The target is the CRISPR type III-B/RAMP module-associated protein Cmr5 from a Candidatus Bathyarchaeota archaeon.

Target sequence: MSLKKMEKSGNSKFVDPRLLSNVFQHILSRRFADAERSIDELEVKIRERGYSEFASGFICALKGIVLMYRAGEQDTFISKLDLNNASMLKRYYREFLEHSKNKLHADYDCGYFSALAEFVHFALKNVDKKG

Starting nanobody, numbered sequentially along the chain: QVQLVESGGGLVQAGGSLRLSCAASGFTHDILTMAWYRQAPGKEREWVAAIFLVINLKKYADSVKGRFTISRDNAKNTVYLQMNSLKPEDTAVYYCYVKEDDKYWGQGTQVTVSA

A model of the two together, with the target as the first chain:
Amino acid sequence: MSLKKMEKSGNSKFVDPRLLSNVFQHILSRRFADAERSIDELEVKIRERGYSEFASGFICALKGIVLMYRAGEQDTFISKLDLNNASMLKRYYREFLEHSKNKLHADYDCGYFSALAEFVHFALKNVDKKG
Amino acid sequence: QVQLVESGGGLVQAGGSLRLSCAASGFTHDILTMAWYRQAPGKEREWVAAIFLVINLKKYADSVKGRFTISRDNAKNTVYLQMNSLKPEDTAVYYCYVKEDDKYWGQGTQVTVSA
């Protein structure tokens, strides 16, 4: 499935793109309190549409990204992520998208991977603008 | 050079344990997934367990949950499969699987569980 089809299949429409972009911008600017508040706002809007395991996984991943950046722990996804390496970001984006559709995963895990895909996609777009 | 070196297979009685190892080397990019598959005679290769290394997520086939444990030695790019409470139904050739940009398979190691 192409990146354009994945975006139209609901990953970008699942959440308000402005709210999601705000979350990621706060994280990358190390404004973690603002990121947490933005995630809380986004969670409220998602839950107004009803509960789903996908949504729960998605929100958990966003909170996890904040935690990983704040803690600075070694051997985590964040410690290995090079935000200036377009080739790496493309590899991770494809991997996370594939997992978000993998039938071996429960809906919760699919949501988790979808949020990771959105994050690296945001980071990739920043590299493309700089290049 | 990409190399996958599997070890730890053998013959064991039902209820016993085995530990499989797969040492991966020669990769130039981050390994994304390390996994174990198995193939019994006359059957299709089936997934057993995986570590999705980017987020360190472990997953197991229903048939092995609670009996098998996948783990990794990050320093050596080695993945392990600890197999406890083995059953005759676990008899198969076990294959190491590694994903970098491409997908790589080991040559397999035989596990035979006697009644």

All structures and binding outcomes here are computed predictions, and none has been measured.

## Mutant 1

In the starting nanobody, the first reference, CDR2 residue F52 lies against target H99 and H105, V54 against target F77, Y92 and F96, and L57 against target F113. In CDR3, K99 forms salt bridges with target E95 and E98. What do F52→Y, V54→G, L57→V and K99→H do together?

Result: Computed binding goes down, and no reliable pose emerges. Trimming two hydrophobic side chains and giving up a positive charge could each contribute.

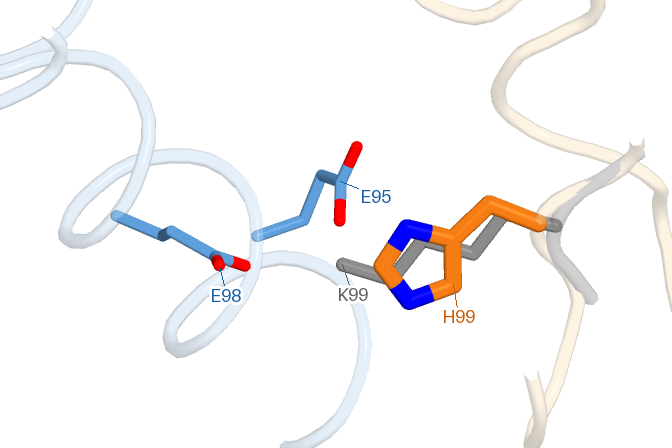
K99→H overlaid on the reference pose near target E95 and E98, with the old side chain gray, the new one orange and target residues blue. The close-ups each come from a single predicted structure, whose polar contacts are dashed; some don't hold up in repeat predictions, and the text doesn't count them.

## Mutant 2

D30 in CDR1 makes a backbone hydrogen bond to target R91 and another hydrogen bond to target Y92, while L57 touches only target F113. How does D30→E with L57→W compare?

Result: This is a better predicted binder and becomes the reference. E30 keeps both bonds and also rests on target Y92. W57 spreads across target D109, Y112 and F113, although binder I55 loses Y112. Both larger side chains cover more surface, which may explain the gain.

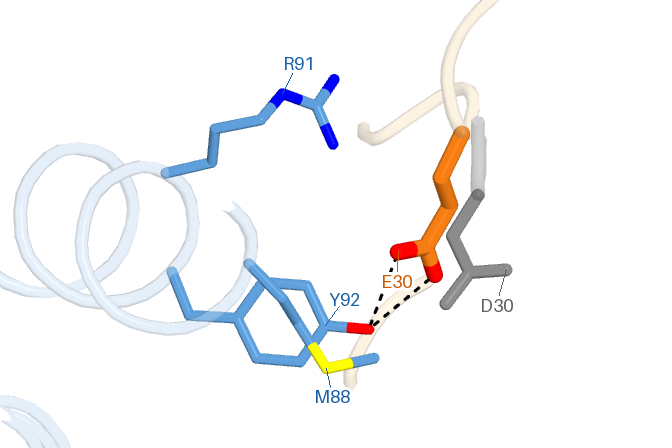
D30→E beside target M88, R91 and Y92.

## Mutant 3

H29 in CDR1 and E100 in CDR3 only graze target R91. F52 contacts target H99 and H105, and V54 meets target F77, Y92 and F96. What follows from H29→G, F52→V, V54→A and E100→D?

Result: The predicted effect is strongly negative, with no dependable pose. All four side chains shrink, so lost packing is plausible, but no single mutation can be blamed.

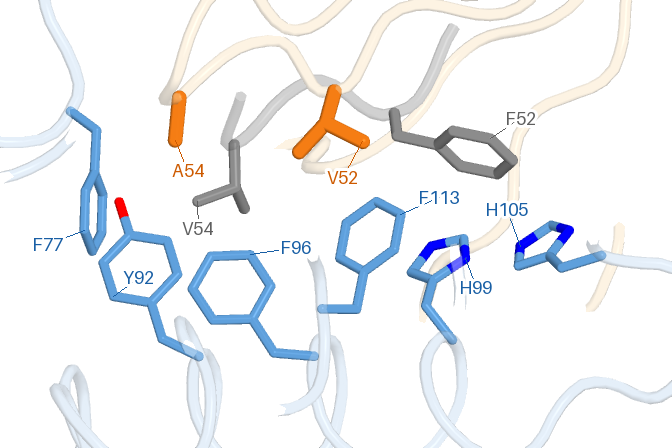
V54→A and F52→V among target F77, Y92, F96, H99, H105 and F113.

## Mutant 4

F52 sits against target H99 and H105, and K59 in CDR2 forms a salt bridge with target D109. What happens with F52→V and K59→L?

Result: Computed binding goes up sharply, and both mutations enter the reference. V52 touches target H99 and F113, while L59 covers target H105, D109 and F113. Binder T33 gains a hydrogen bond to target H99, and framework W47 settles against target L104 and H105. A few contacts disappear, including binder K99's salt bridge to target E95. Closer hydrophobic packing appears to outweigh the lost charge pairs.

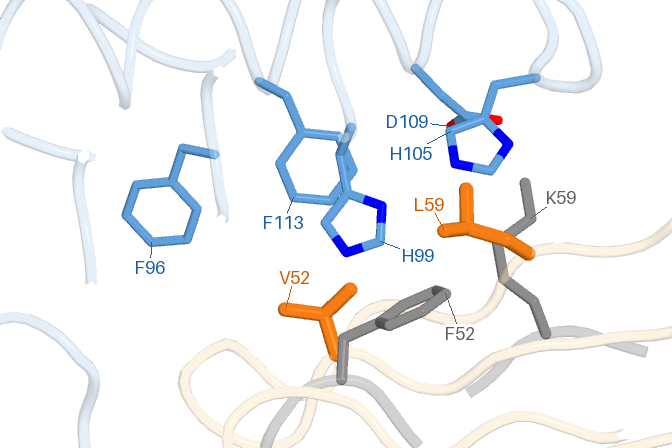
K59→L and F52→V near target H99, H105, D109 and F113.

## Mutant 5

V52 touches target H99 and F113, whereas its neighbor L53 has no consistent target contact. How do the conservative mutations V52→I and L53→V fare?

Result: The mutant comes out far behind in the prediction. I52 keeps the same partners, and V53 still has none. Binder E100 loses a salt bridge to target R91, but binder E30 gains one. These contacts do not explain so large a drop.

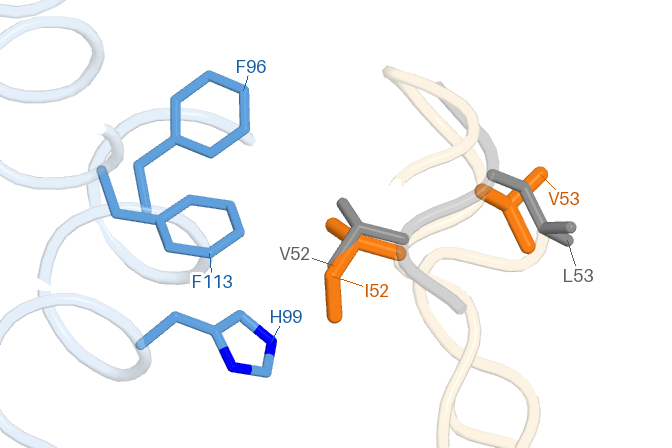
V52→I and L53→V with target F96, H99 and F113.

## Mutant 6

V54 rests on target Y92 and F96, and L59 on target H105, D109 and F113. What is the effect of V54→I with L59→P?

Result: The pair is expected to hurt badly. I54 adds target F77, but P59 retains only target H105. Binder W57 trades target Y108 and Y112 for H105, which binder W47 loses. Proline, short and lacking a backbone NH, may distort the strand and unsettle its neighbors.

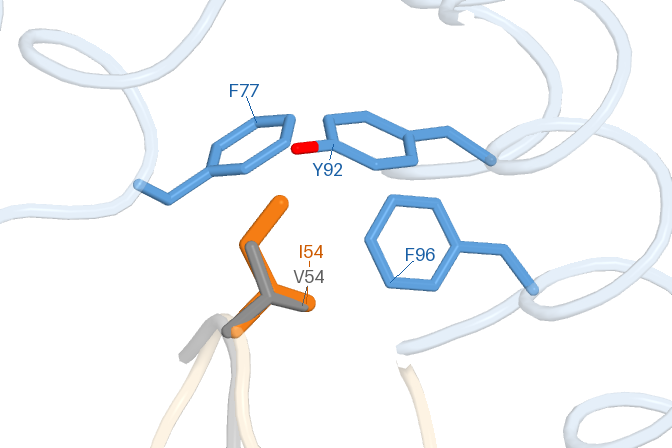
V54→I beside target F77, Y92 and F96.

## Mutant 7

L32 in CDR1 lies against target R91, Y92 and E95. W57 covers target Y108, Y112 and F113 and hydrogen-bonds to target D109. Where do L32→D and W57→Q leave the design?

Result: It is a much poorer predicted binder, without a credible pose. Aspartate would put a negative charge near target E95, and glutamine offers the target's aromatic rings far less surface. Either could be costly.

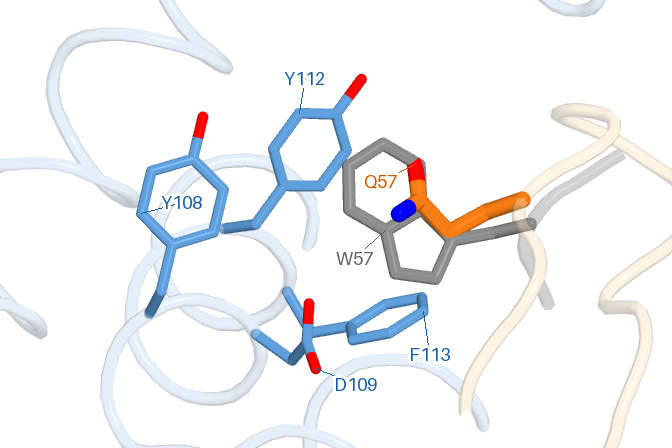
W57→Q near target Y108, D109, Y112 and F113.

## Mutant 8

L32 contacts target R91, Y92 and E95, and V52 target H99 and F113. V54 meets target Y92 and F96, and L59 target H105, D109 and F113. What comes of L32→R, V52→I, V54→I and L59→R?

Result: Computed binding goes down steeply, and the pose is unresolved. The arginines could in principle pair with target E95 and D109, but four larger side chains may overcrowd the interface.

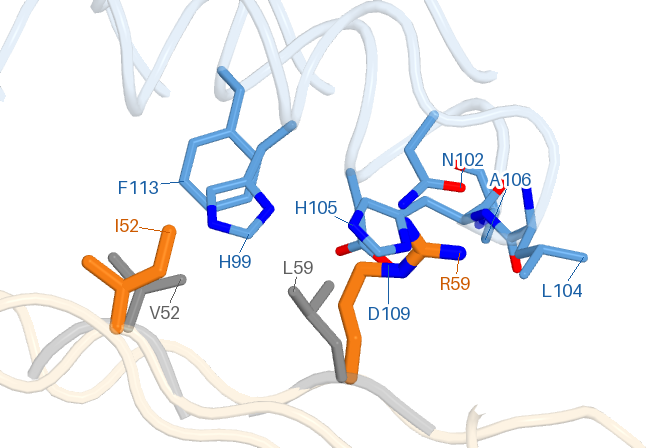
L59→R and V52→I overlaid on the reference pose near target H99, H105, D109 and F113.

## Mutant 9

V54 touches target Y92 and F96, while L59 touches target H105, D109 and F113. How do two new rings, V54→F and L59→F, affect the prediction?

Result: The effect is strongly negative, and no trustworthy complex forms. Although both sites have aromatic partners, at least one probably lacks room for a rigid ring.

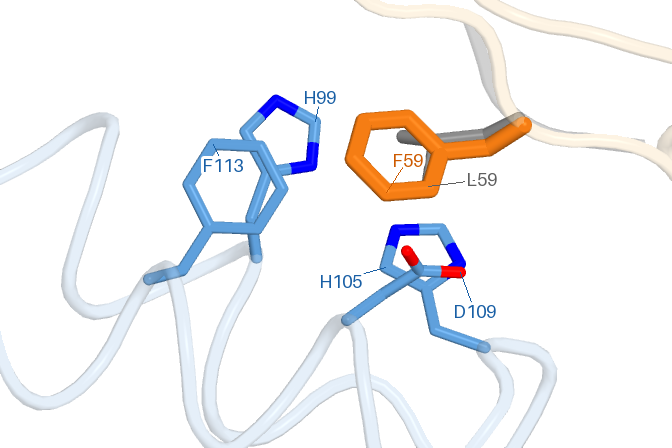
L59→F overlaid on the reference pose near target H99, H105, D109 and F113.

## Mutant 10

V54 contacts target Y92 and F96. W57 lies over target Y108, Y112 and F113, with a hydrogen bond to target D109. What do V54→L and W57→R bring?

Result: The mutant comes out behind in the prediction. L54 reaches target F77, and binder I55 picks up target F96. R57 forms a salt bridge with target D109 and keeps Y112 and F113, but loses Y108. The charge pair may not replace a broad ring, though L54 could also be responsible.

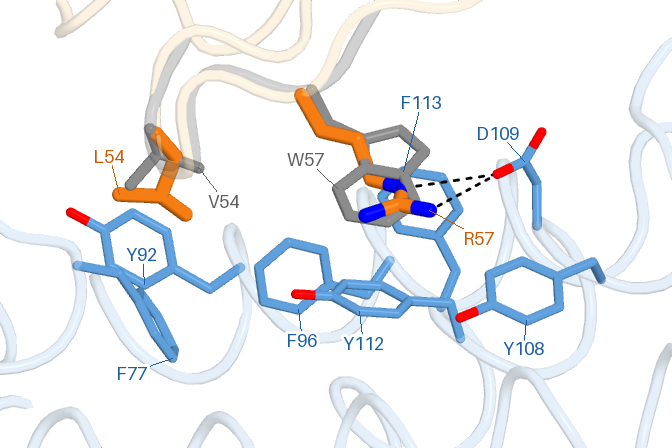
W57→R and V54→L with target F77, Y92, F96, Y108, D109, Y112 and F113.

## Mutant 11

L32 rests against target R91, Y92 and E95, and E100 forms a salt bridge with target R91. What about L32→F with E100→D?

Result: Computed binding is essentially unchanged, so the reference stays. F32 exchanges target R91 for F96, and D100 preserves the salt bridge. Binder I55 gains target F96, while binder T33 loses its hydrogen bond to target E95. Gains and losses seem to cancel.

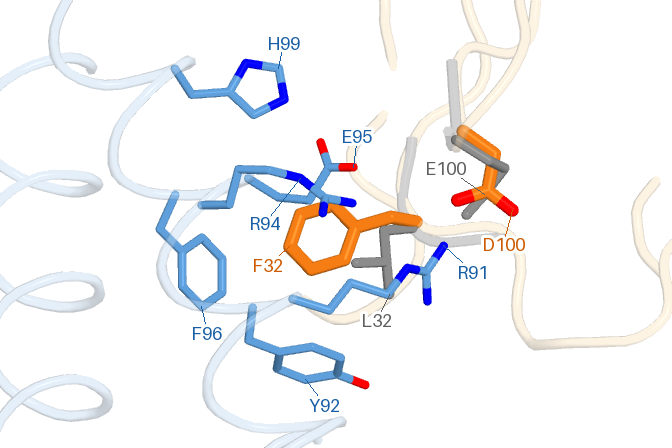
L32→F and E100→D near target R91, Y92, E95 and F96.

## Mutant 12

L32 and V54 share target Y92, with L32 also touching target R91 and E95, and V54 target F96. How does L32→H with V54→F perform?

Result: These mutations are expected to hurt greatly, and the pose is uncertain. V54→F also appears in mutant 9, suggesting that a ring is too bulky here, although neither mutant tests it alone.

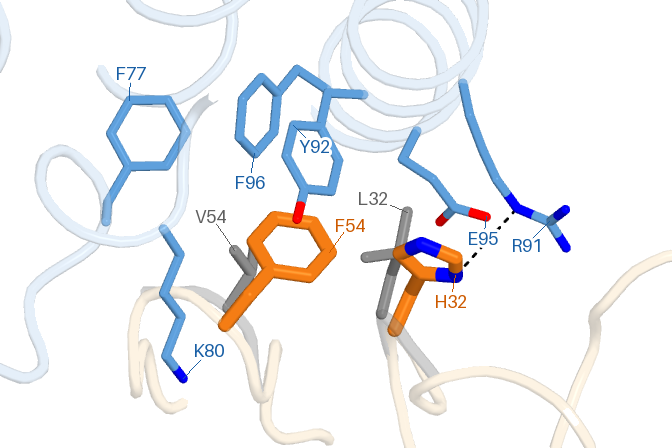
V54→F and L32→H among target F77, R91, Y92, E95 and F96.

## Mutant 13

V54 touches target Y92 and F96, and I55 target F77, F113 and L116. W57 covers target Y108, Y112 and F113 and hydrogen-bonds to target D109, while E100 pairs with target R91. What is the outcome of V54→I, I55→V, W57→Y and E100→S?

Result: The predicted effect is positive, and all four mutations pass into the reference. I54 adds target F77 and E95, and V55 adds target F96. Y57 keeps the hydrogen bond and contacts with target Y112 and F113. Binder residues 30, 32 and 100 let go of target R91, while binder K99 regains its salt bridge to target E95. Enlarging 54 while trimming 55 may fit the hydrophobic patch better. I54's success here also points toward proline as the problem in mutant 6.

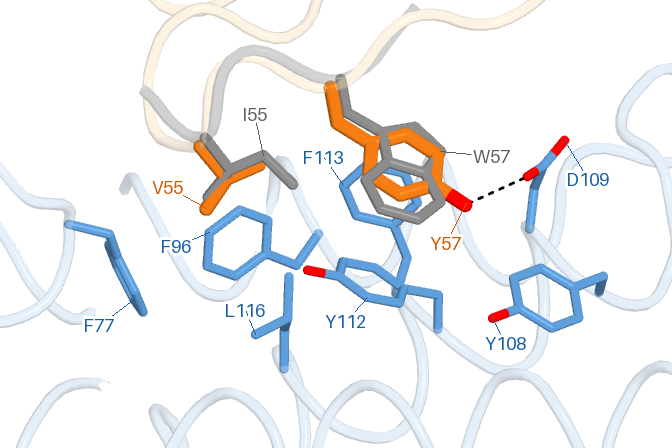
W57→Y and I55→V near target F77, F96, D109, Y112, F113 and L116.

## Mutant 14

V52 lies against target H99 and F113. Y57 hydrogen-bonds to target D109 and rests on target Y112 and F113. What do V52→H and Y57→F change?

Result: The mutant falls far behind in the prediction, with no settled pose. Histidine brings a polar ring into a site that seems to prefer valine, and phenylalanine lacks the hydroxyl to bond with target D109.

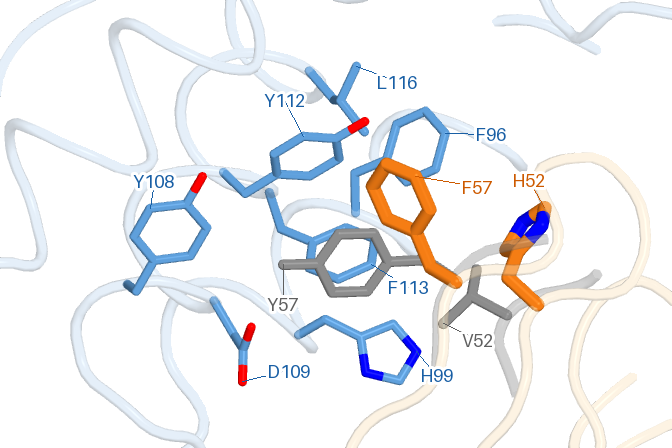
Y57→F and V52→H overlaid on the reference pose near target H99, D109, Y112 and F113.

## Mutant 15

T33 in CDR1 hydrogen-bonds to target E95 and H99, and V52 touches target H99 and F113. I54 contacts target F77, Y92, E95 and F96, and Y57 target D109, Y112 and F113. How do T33→K, V52→I, I54→P and Y57→F combine?

Result: They give a far poorer predicted binder that cannot be placed reliably. Lost hydrogen bonds at 33 and 57, crowding at 52 and a loop bent by proline are all possible causes.

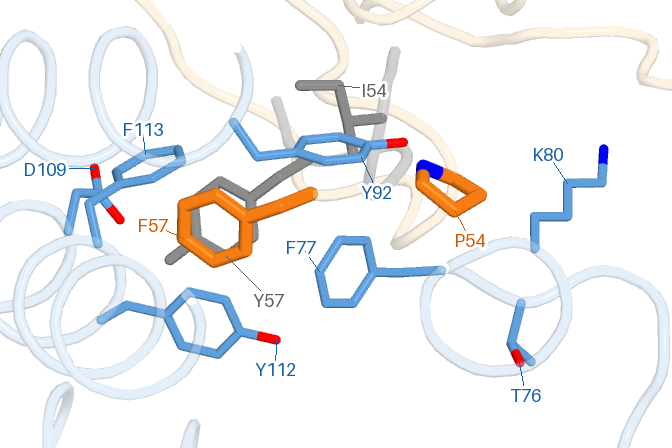
I54→P and Y57→F with target F77, Y92, D109, Y112 and F113.

## Mutant 16

Y57 and L59 both contact target D109 and F113, with Y57 also reaching target Y112, and L59 target H105. What follows from Y57→V and L59→A?

Result: Computed binding drops heavily. V57 keeps only target F113, A59 merely brushes target H105 and D109, and binder V55 loses target F113. The smaller side chains probably leave this surface poorly covered.

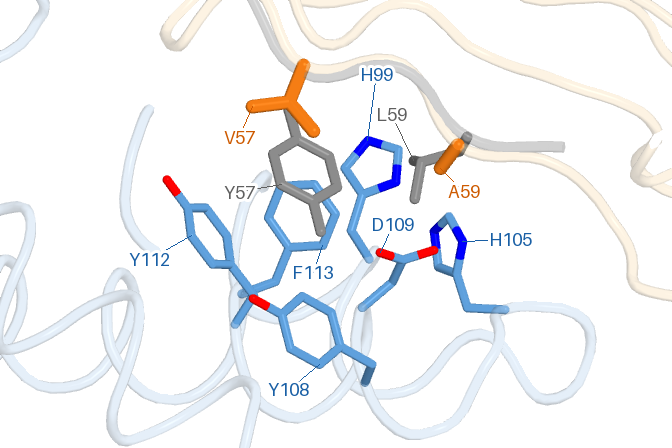
Y57→V and L59→A near target H105, D109, Y112 and F113.

## Mutant 17

L32 touches target Y92 and E95. Y57 lies on target Y112 and F113 and hydrogen-bonds to target D109. What is predicted for L32→F with Y57→R?

Result: The pair is expected to hurt substantially. F32 adds target R91, and R57 forms a salt bridge with target D109 while keeping Y112 and F113. However, binder T33 loses its bond to target E95, and binder I54 loses target F77 and E95. L32→F is part of neutral mutant 11, whereas arginine at 57 also accompanies a decline in mutant 10, making it the likelier cause.

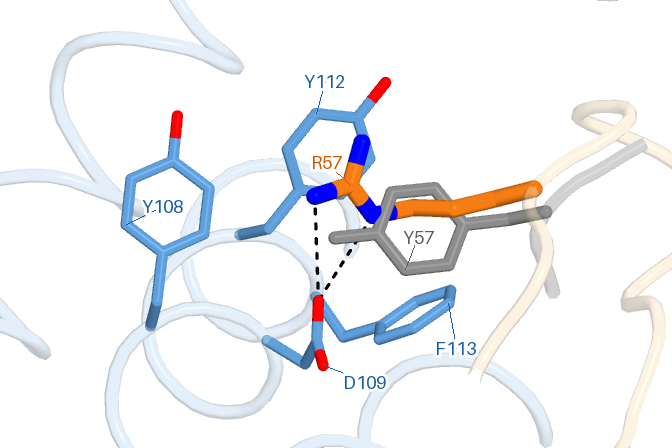
Y57→R beside target Y108, D109, Y112 and F113.

## Mutant 18

I54 contacts target F77, Y92, E95 and F96, and V55 target F77, F96, F113 and L116. Y57 meets target D109, Y112 and F113, and K99 pairs with target E95. What do I54→V, V55→F, Y57→R and K99→W produce?

Result: The predicted effect is strongly negative, and no convincing pose remains. F55 may overfill the hydrophobic patch, while the mutant also gives up the ring at 57 and the salt bridge at 99.

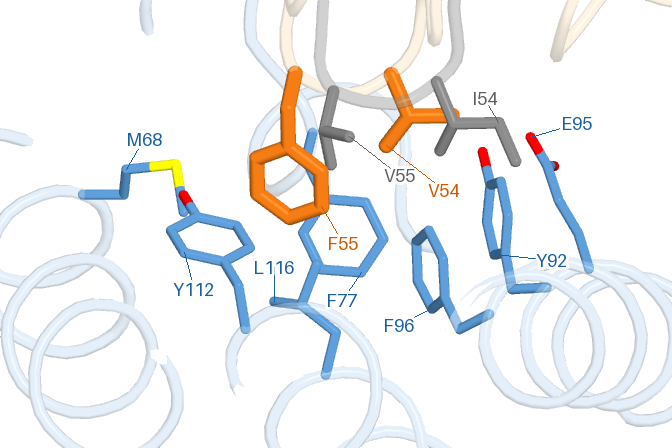
V55→F and I54→V among target F77, Y92, F96, Y112 and L116.

## What this target favors

Mutant 13 is the best design, with a confidently modelled interface and far better predicted binding than the start. It carries D30→E, F52→V, V54→I, I55→V, L57→Y, K59→L and E100→S.

Final sequence: QVQLVESGGGLVQAGGSLRLSCAASGFTHEILTMAWYRQAPGKEREWVAAIVLIVNYKLYADSVKGRFTISRDNAKNTVYLQMNSLKPEDTAVYYCYVKSDDKYWGQGTQVTVSA

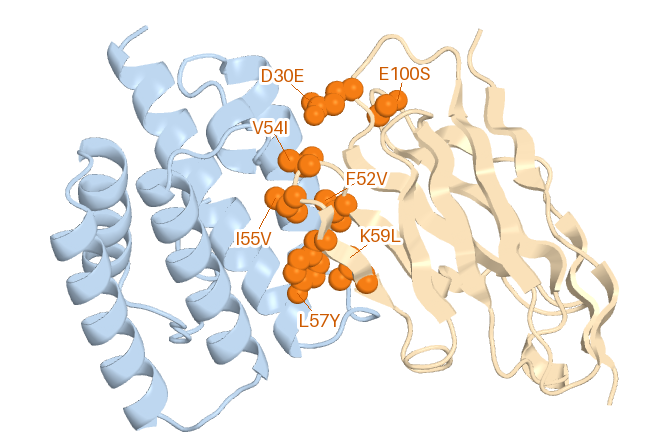
The final complex, with the target pale blue, the binder pale orange and side chains that differ from the start as orange spheres.

The predictions favor a CDR2 fitted closely to the target's aromatic-rich helices. Branched aliphatic residues suit three binder positions: V52 against target H99 and F113, and I54 and V55 over target F77, Y92, F96, F113 and L116. Binder position 57 favors a ring that can donate a hydrogen bond, tyrosine or tryptophan, to cover target Y112 and F113 and bond with D109. Leucine at binder 59 and framework W47 extend the packing to the target loop holding L104 and H105.

Around this core, binder E30 and T33 supply hydrogen bonds to target Y92, E95 and H99. Binder L32 provides a nonpolar contact with target Y92, and binder K99 a positive charge for target E95. Salt bridges to target R91 and D109 appear dispensable.

The predictions disfavor mutants with side chains larger than valine at binder 52, glycine, alanine, proline or phenylalanine at 54, and polar or charged residues at 32. The same holds for arginine, glutamine, valine or phenylalanine at 57, and for the replacements tried for L59. Because every mutant combines several mutations, these preferences for individual positions remain inferences.